The target is a TIGR00730 family Rossmann fold protein from Enterobacterales: MIEAISTEIENIAAFKHNIVNAVGVFGSARIKESDNYYQQAKEVARRLVEHGYQVITGGGPGIMKAAIEGSQIAGMKSIALNIRLPFESDILPQKKLSLDFNYFMTRKLAFAQYCDAFIAMPGGFGTLDELFEMLTLIQTGKMSRKPVFLLGSEFWRNGIAWLRELRDSGLISATDLDNIFITDSADDVLDKLERNKNDQ

The starting design is a 74-residue minibinder: MFNPRIRKEYKELKAKYEELKKKAGNSLVFDFARDAFSELKRLYESGSDKFEEIFDEVARLILAVAKLINVSLQ

In silico complex, binder last:
């Protein structure tokens, strides 16, 4: 186990030269091409790449596939951080810029090490799991404070209201939501990414 | 009790671990080094023959962590 984890950490270190201005994109694996959120994910990924950002996904279907497609339209392959499962996904159309993990913990480490920001599109428990992993790492100081965008305001409205309840009840700190932005537009994401970069 | 060569190797690795902890102990990646070194330390202090079985693996992990976060260790 230690040797396998060491290999994956070494691979993260070696692959790091491929990473510049990266944004992680999470979202539903089930959303289809006909869904407006699929097209929105594709559009935001395209705009990110056009403005010099890289897109990093978990390499799966749905929103992740939409983000991969958007990046390709803008002329750059996205980066996939794949998890190896017994029934490996058949949906990964391009793996040239990818890194494969046997462990969720090393894959999580790669997201934390590579991404300067995160976008959560609408999704289920898997998306929420990924979102809350990043929020917890930021809260605990295990990862530096980074912008987290909840893209899809109608979907996220009740979610952000619940998170505010956690804050108002004292279950998280007063400032733990300050890096979370709810939005519907790629322009707003880009504007906030640029402002955050300048404030650093 | 381990022989002097093994005791010296442990002491040297422990020093590298402590330097890494000082420079990056709050990071997510350091947790991997901490968990592995804690097991190695336990085996060393108990005199377990399993110490030698995992020593090189733990040393490799500490160096991999240091490399990922650009920390030079003596």
């Amino acid at each position: 186990m230690i040797e396998a984890i060491s290999t994956e950490i070494e691979n993260i270190a070696a692959f790091k030269h491929n990473i510049v201005n990266a944004v992680g994109v999470f979202g539903s694996a089930r959303i289809k091409e006909s869904d407006n959120y699929y097209q929105q994910a594709k559009e935001v990924a395209r705009r990110l790449v056009e403005h010099g950002y890289q897109v990093i996904t978990g390499g799966g279907p749905g929103i992740m596939k939409a983000a991969i497609e958007g990046s390709q339209i803008a002329g750059m392959k996205s980066i996939a951080l794949n998890i190896r499962l017994p029934f490996e996904s058949d949906i990964l159309p391009q793996k040239k810029l990818s890194l494969d993990f046997n462990y969720f913990m090393t894959r999580k480490l790669a997201f934390a090490q590579y991404c300067d920001a995160f976008i959560a599109m609408p999704g289920g428990f898997g998306t929420l799991d990924e979102l809350f992993e990043m929020l917890t790492l930021i809260q605990t100081g295990k990862m530096s404070r980074k912008p987290v965008f909840l893209l899809g305001s109608e979907f996220w409205r009740n979610g952000i209201a619940w998170l505010r309840e956690l804050r108002d009840s004292g279950l998280i700190s007063a400032t733990d939501l300050d890096n979370i932005f709810i939005t519907d537009s790629a322009d707003d994401v880009l504007d906030k990414l640029e402002r955050n970069k300048n404030d650093q | 009790m381990f022989n002097p060569r093994i005791r010296k190797e442990y002491k040297e690795l422990k020093a590298k671990y402590e330097e890494l902890k000082k420079k990056a102990g709050n990071s997510l990646v350091f947790d991997f080094a901490r968990d592995a070194f804690s097991e190695l330390k336990r085996l060393y202090e108990s005199g377990s023959d399993k110490f030698e079985e995992i020593f090189d693996e733990v040393a490799r992990l500490i160096l991999a962590v240091a490399k990922l976060i650009n920390v030079s260790l003596q």

The site spans the target's N-terminal helix, with nonpolar Ile2, Ile5 and Ile9 beside acidic Glu3 and Glu10, a helical patch around Met105 and Leu109, and a loop bearing Lys142. The binder meets it with its second and third helices. Nothing here is measured: structures are predicted, and each outcome comes from comparing computed assessments of the interface. Every candidate makes substitutions in the working design, meaning the best binder so far.

What happens with Leu61→Phe and Lys67→Leu? Predicted binding is weaker. In the third helix, Phe61 adds target Ile5 and Ile9 to the leucine's partners, Ile2 and Ser6, while Leu67 settles against target Ala13. However, binder Phe32 loses its hold on target Ile5, Ile9 and Thr106, suggesting that the two rings compete for space.

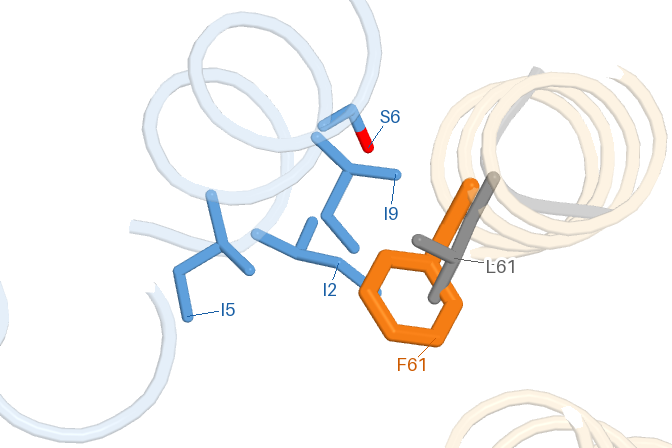
Leu61→Phe beside target Ile2, Ile5, Ser6 and Ile9, with the old side chain gray, the new one orange and target residues blue. Throughout, dashed lines are the polar contacts of just the one model drawn; the description keeps to bonds found in a majority of the models.

How do Phe32→Tyr and Arg60→Tyr fare? The candidate ranks far lower. Phe32, in the second helix, ordinarily rests on target Ile5, Ile9, Met105, Thr106 and Leu109, while Arg60, in the third, forms salt bridges with target Glu3 and Glu10. The variant cannot be placed reliably, so a buried hydroxyl and lost charge pairing are only possible causes.

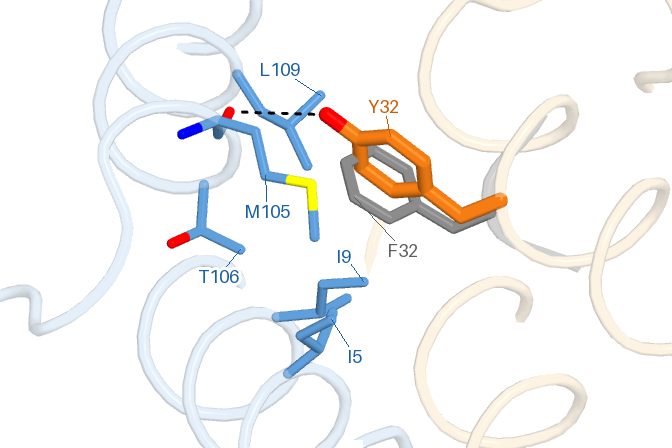
Phe32→Tyr with target Ile5, Ile9, Met105, Thr106 and Leu109.

What about Phe32→Leu with Arg60→Glu? Computed binding goes down sharply, and no dependable arrangement emerges. Leucine may fill the nonpolar patch less fully than the ring, and glutamate would bring negative charge toward target Glu3 and Glu10.

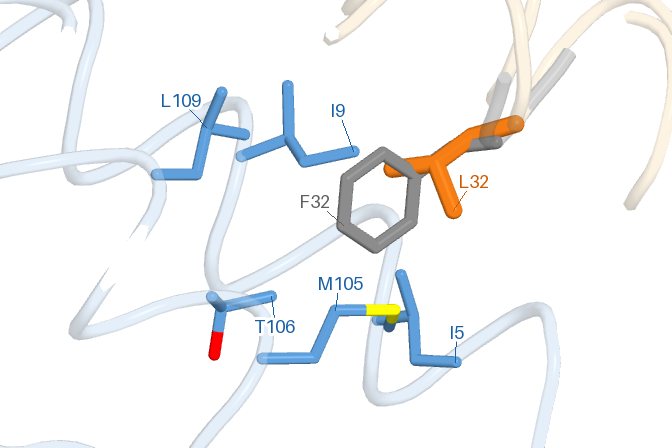
Phe32→Leu among target Ile5, Ile9, Met105 and Leu109.

Where does Phe32→Val with Leu61→Ser rank? Far below the working design. Both substitutions shrink side chains that lie against the target's N-terminal helix. Lost hydrophobic packing is a reasonable inference, though the modelled complex is too uncertain to confirm it.

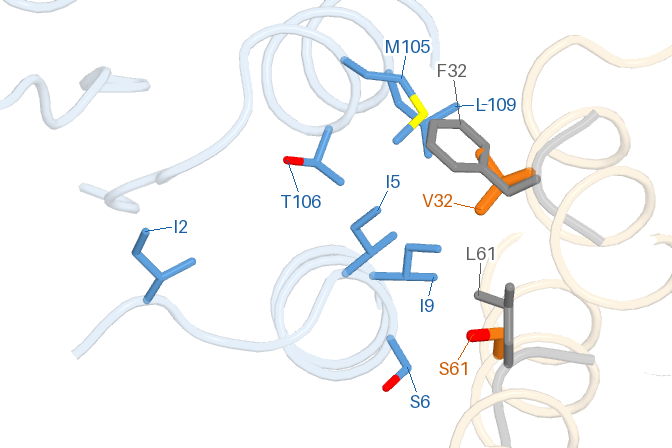
Phe32→Val and Leu61→Ser with target Ile2, Ser6, Ile9, Met105 and Leu109.

What is the effect of Leu28→Val and Phe32→Ile? The predicted effect is negative. In the second helix, Val28 retains target Leu109 and Leu137 but loses the leucine's packing and backbone hydrogen bond with target Lys142. Ile32 no longer reaches target Ile5 or Thr106, and binder Val29 and Leu68 come away from target Leu109. These β-branched residues are still hydrophobic, so reach and shape seem to matter too.

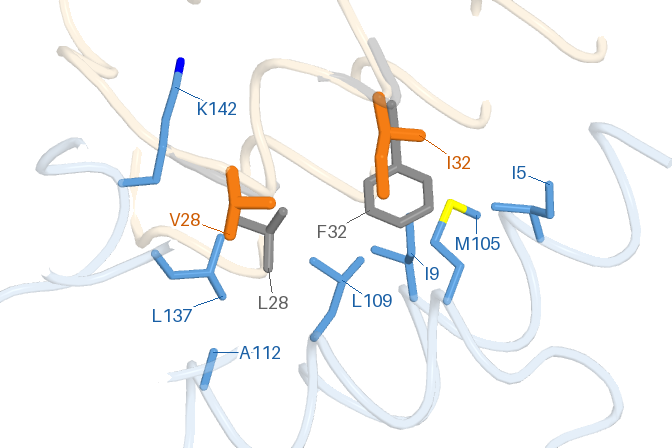
Phe32→Ile and Leu28→Val near target Ile9, Met105, Leu109, Leu137 and Lys142.

How does the design respond to Asn26→Phe and Leu68→Ile? Predicted binding is much weaker. Asn26, in a binder loop, only grazes target Gly141 and Lys142, whereas Leu68, in the third helix, nestles among target Ile9, Ile12, Ala13, Leu109 and Gln113. Isoleucine might fit there poorly, but the variant's placement is unreliable and either substitution could be responsible.

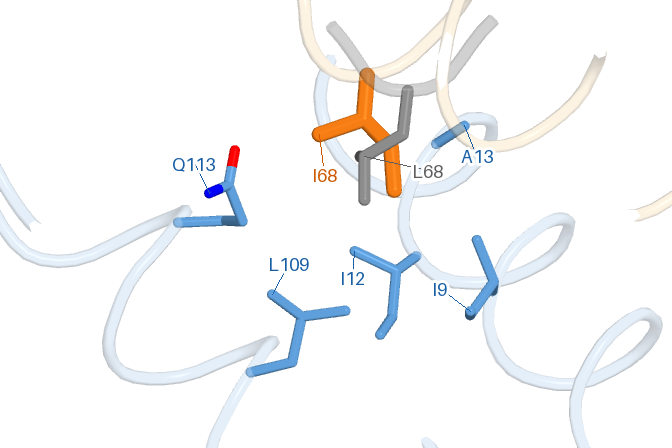
Leu68→Ile with target Ile9, Ile12, Ala13, Leu109 and Gln113.

What comes of Ser27→Thr with Leu28→Tyr? Computed binding is about the same, and the starting sequence remains the working design. Binder loop position 27 skims target Lys142 either way. Tyr28 keeps the backbone hydrogen bond and trades packing against target Lys142 for Lys108, so there appears to be room for a ring.

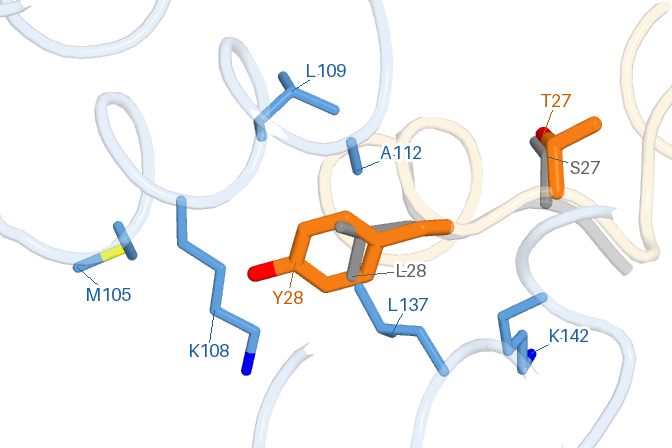
Leu28→Tyr and Ser27→Thr beside target Lys108, Leu109, Leu137 and Lys142.

How do Phe32→Asp and Leu61→Tyr compare with the working design? They rank much lower, with no trustworthy model of the complex. Burying aspartate in the largely nonpolar patch under binder Phe32 would probably be costly, and tyrosine may crowd the space by target Ile2 and Ser6.

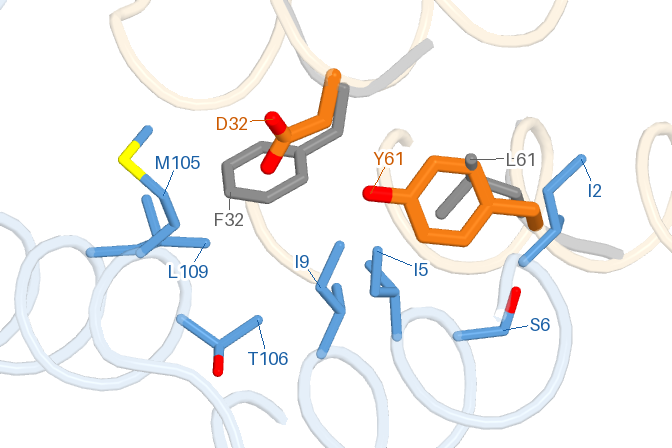
Phe32→Asp and Leu61→Tyr laid onto the earlier design's pose, with target Ile2, Ser6, Ile9, Met105 and Leu109.

What do Ser27→Ala and Glu57→Gln do? Predicted binding is stronger, and both enter the working design. In the third helix, Glu57 lies against target Ile2 and Glu3, putting like charges close together. Glutamine keeps that packing without the charge, while Ala27, like the serine, hardly meets target Lys142. Relief of repulsion is the likely explanation, although neither substitution is tested alone.

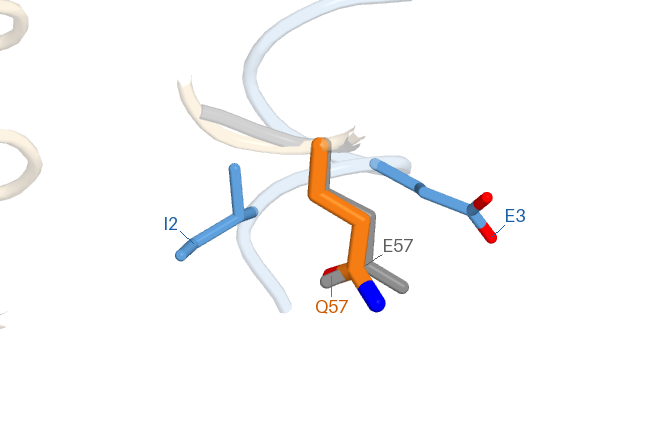
Glu57→Gln beside target Ile2 and Glu3.

What follows from Arg60→Lys and Leu68→Gln? Computed binding goes down. In the working design, Arg60 touches target Ser6, hydrogen-bonds to Thr7 and pairs with Glu10; lysine exchanges these for a salt bridge to target Glu3. Gln68 hydrogen-bonds to target Gln113 but gives up Ile12, Ala13 and Leu109, and binder Leu28 loses its backbone bond to target Lys142. The new polar contacts apparently fail to compensate.

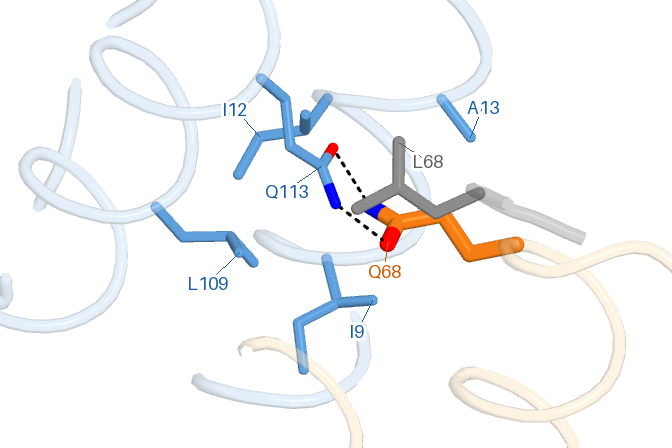
Leu68→Gln among target Ile9, Ile12, Ala13, Leu109 and Gln113.

How does Arg60→Met with Leu61→Asn turn out? The predicted effect is strongly negative. Methionine cannot make arginine's salt bridge and merely brushes target Glu10. Asn61 hydrogen-bonds to target Ser6 but leaves Ile2. Although binder Glu39 picks up target Ile2, binder Gln57 loses it, and Leu68 parts from target Ile9 and Leu109, suggesting a loosening along the third helix.

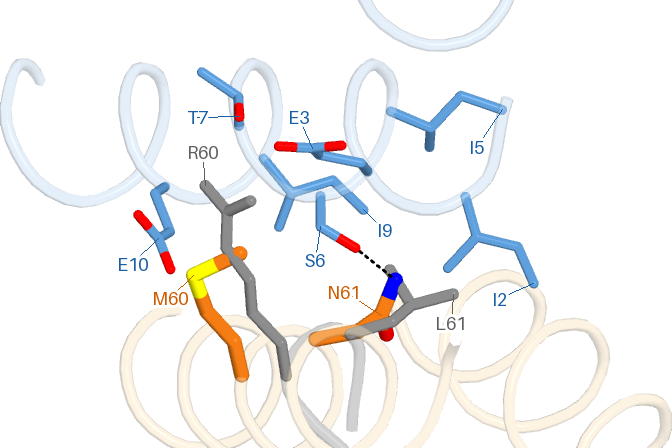
Leu61→Asn and Arg60→Met with target Ile2, Glu3, Ser6, Thr7 and Glu10.

Where do Leu28→Phe and Lys67→Asn leave the design? It ranks higher, and both substitutions are carried forward. Phe28 adds target Lys108 while keeping Leu109, Leu137 and Lys142, including the backbone hydrogen bond. Asn67 has less contact with target Ala13 than the lysine does. Fuller packing by the ring may help, since the earlier tyrosine reaches Lys108 but gives up packing on Lys142. A contribution from Asn67 cannot be excluded.

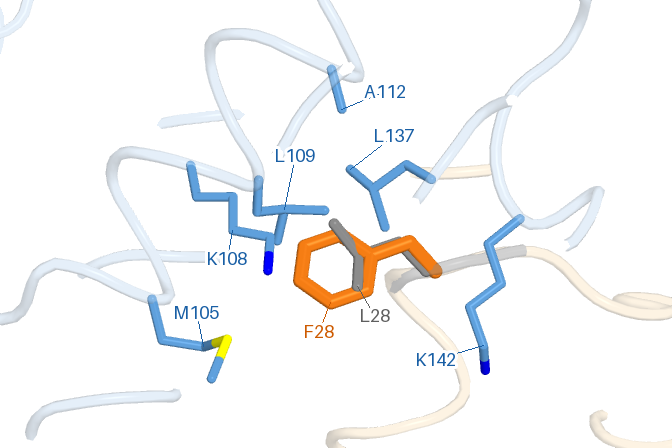
Leu28→Phe beside target Lys108, Leu109, Leu137 and Lys142.

What happens with Ala36→Gly and Leu43→Ala? Predicted binding is essentially unchanged, and neither is kept. Both original second-helix residues lack steady contact with the target; Gly36 just grazes target Ile2, and Ala43 stays clear. Binder Asn26 loses a hydrogen bond to the backbone of target Thr140, and binder Leu61 loses target Ser6. The contacts do not explain why these losses are tolerated.

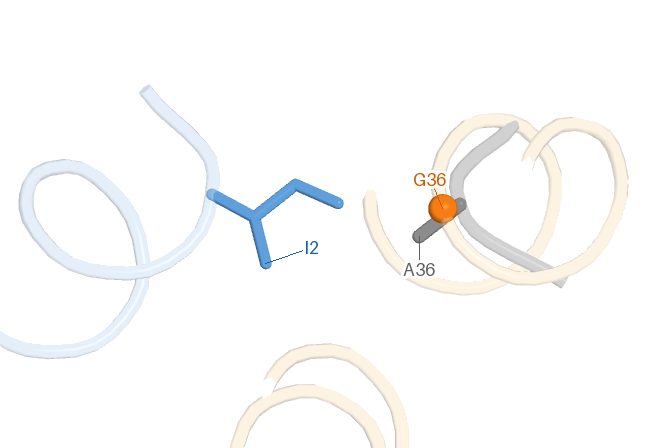
Ala36→Gly near target Ile2.

How do Gln57→His and Val65→Lys fare? Computed binding goes down steeply, leaving the binder's position uncertain. Val65, in the third helix, lightly touches target Ile9, so lysine may bring charge into nonpolar surroundings. Histidine might also fit against target Ile2 and Glu3 less well than glutamine.

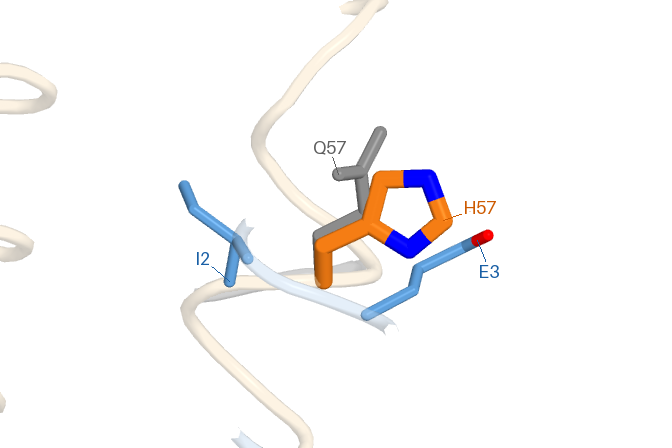
Gln57→His laid onto the earlier design's pose, beside target Ile2 and Glu3.

What about Gln57→Met with Leu68→Ile? This candidate ranks far lower and yields no reliable complex. Methionine removes a polar amide beside target Glu3, and isoleucine reshapes the side chain facing target Ile9, Ile12 and Leu109. Both candidates containing Ile68 fall sharply, which casts suspicion on it, but each carries another substitution.

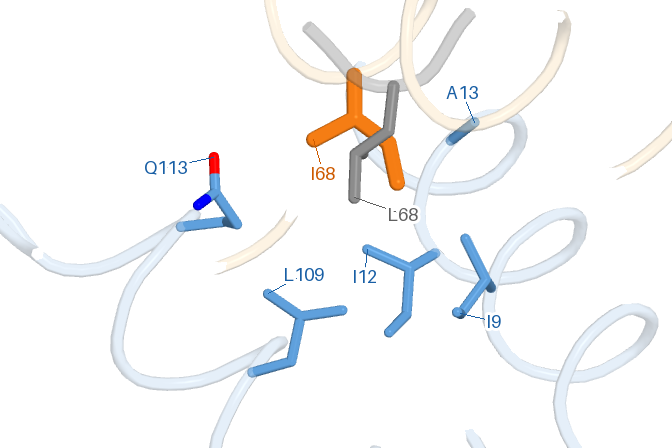
Leu68→Ile near target Ile9, Ile12, Ala13, Leu109 and Gln113.

The best design overall carries Ser27→Ala, Leu28→Phe, Glu57→Gln and Lys67→Asn, and its predicted binding is far stronger than the starting design's: MFNPRIRKEYKELKAKYEELKKKAGNAFVFDFARDAFSELKRLYESGSDKFEEIFDQVARLILAVANLINVSLQ

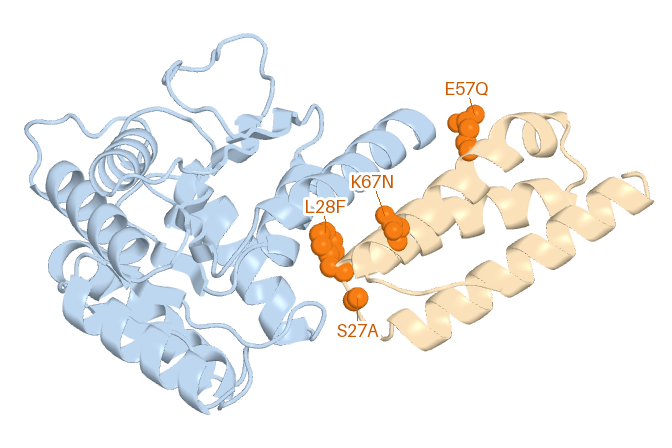
The whole final complex, with the target pale blue, the binder pale orange and side chains that differ from the start as orange spheres.

For this target, the predictions favor a hydrophobic face with polar partners at its edges. In the confidently modelled final interface, binder Phe32 spans target Ile5, Ile9, Met105 and Leu109, while binder Phe28 covers target Lys108, Leu109 and Leu137 and bonds to the backbone of Lys142. Leucines at binder positions 61 and 68 line the target's N-terminal helix, with binder Val29 and Ala64 completing the packing. Around them, the favored design sets neutral Gln57 beside target Glu3, Arg60 against target Glu10, Asp31 against target Lys142, and Asn26 by the backbone of target Thr140.

Because substitutions come in pairs, advice on single positions is inferred. Within that limit, the predictions favor avoiding smaller or more polar residues at binder position 32, replacements for Arg60, Leu61 or Leu68, negative charge facing the target's glutamates, and charged side chains near its Ile9.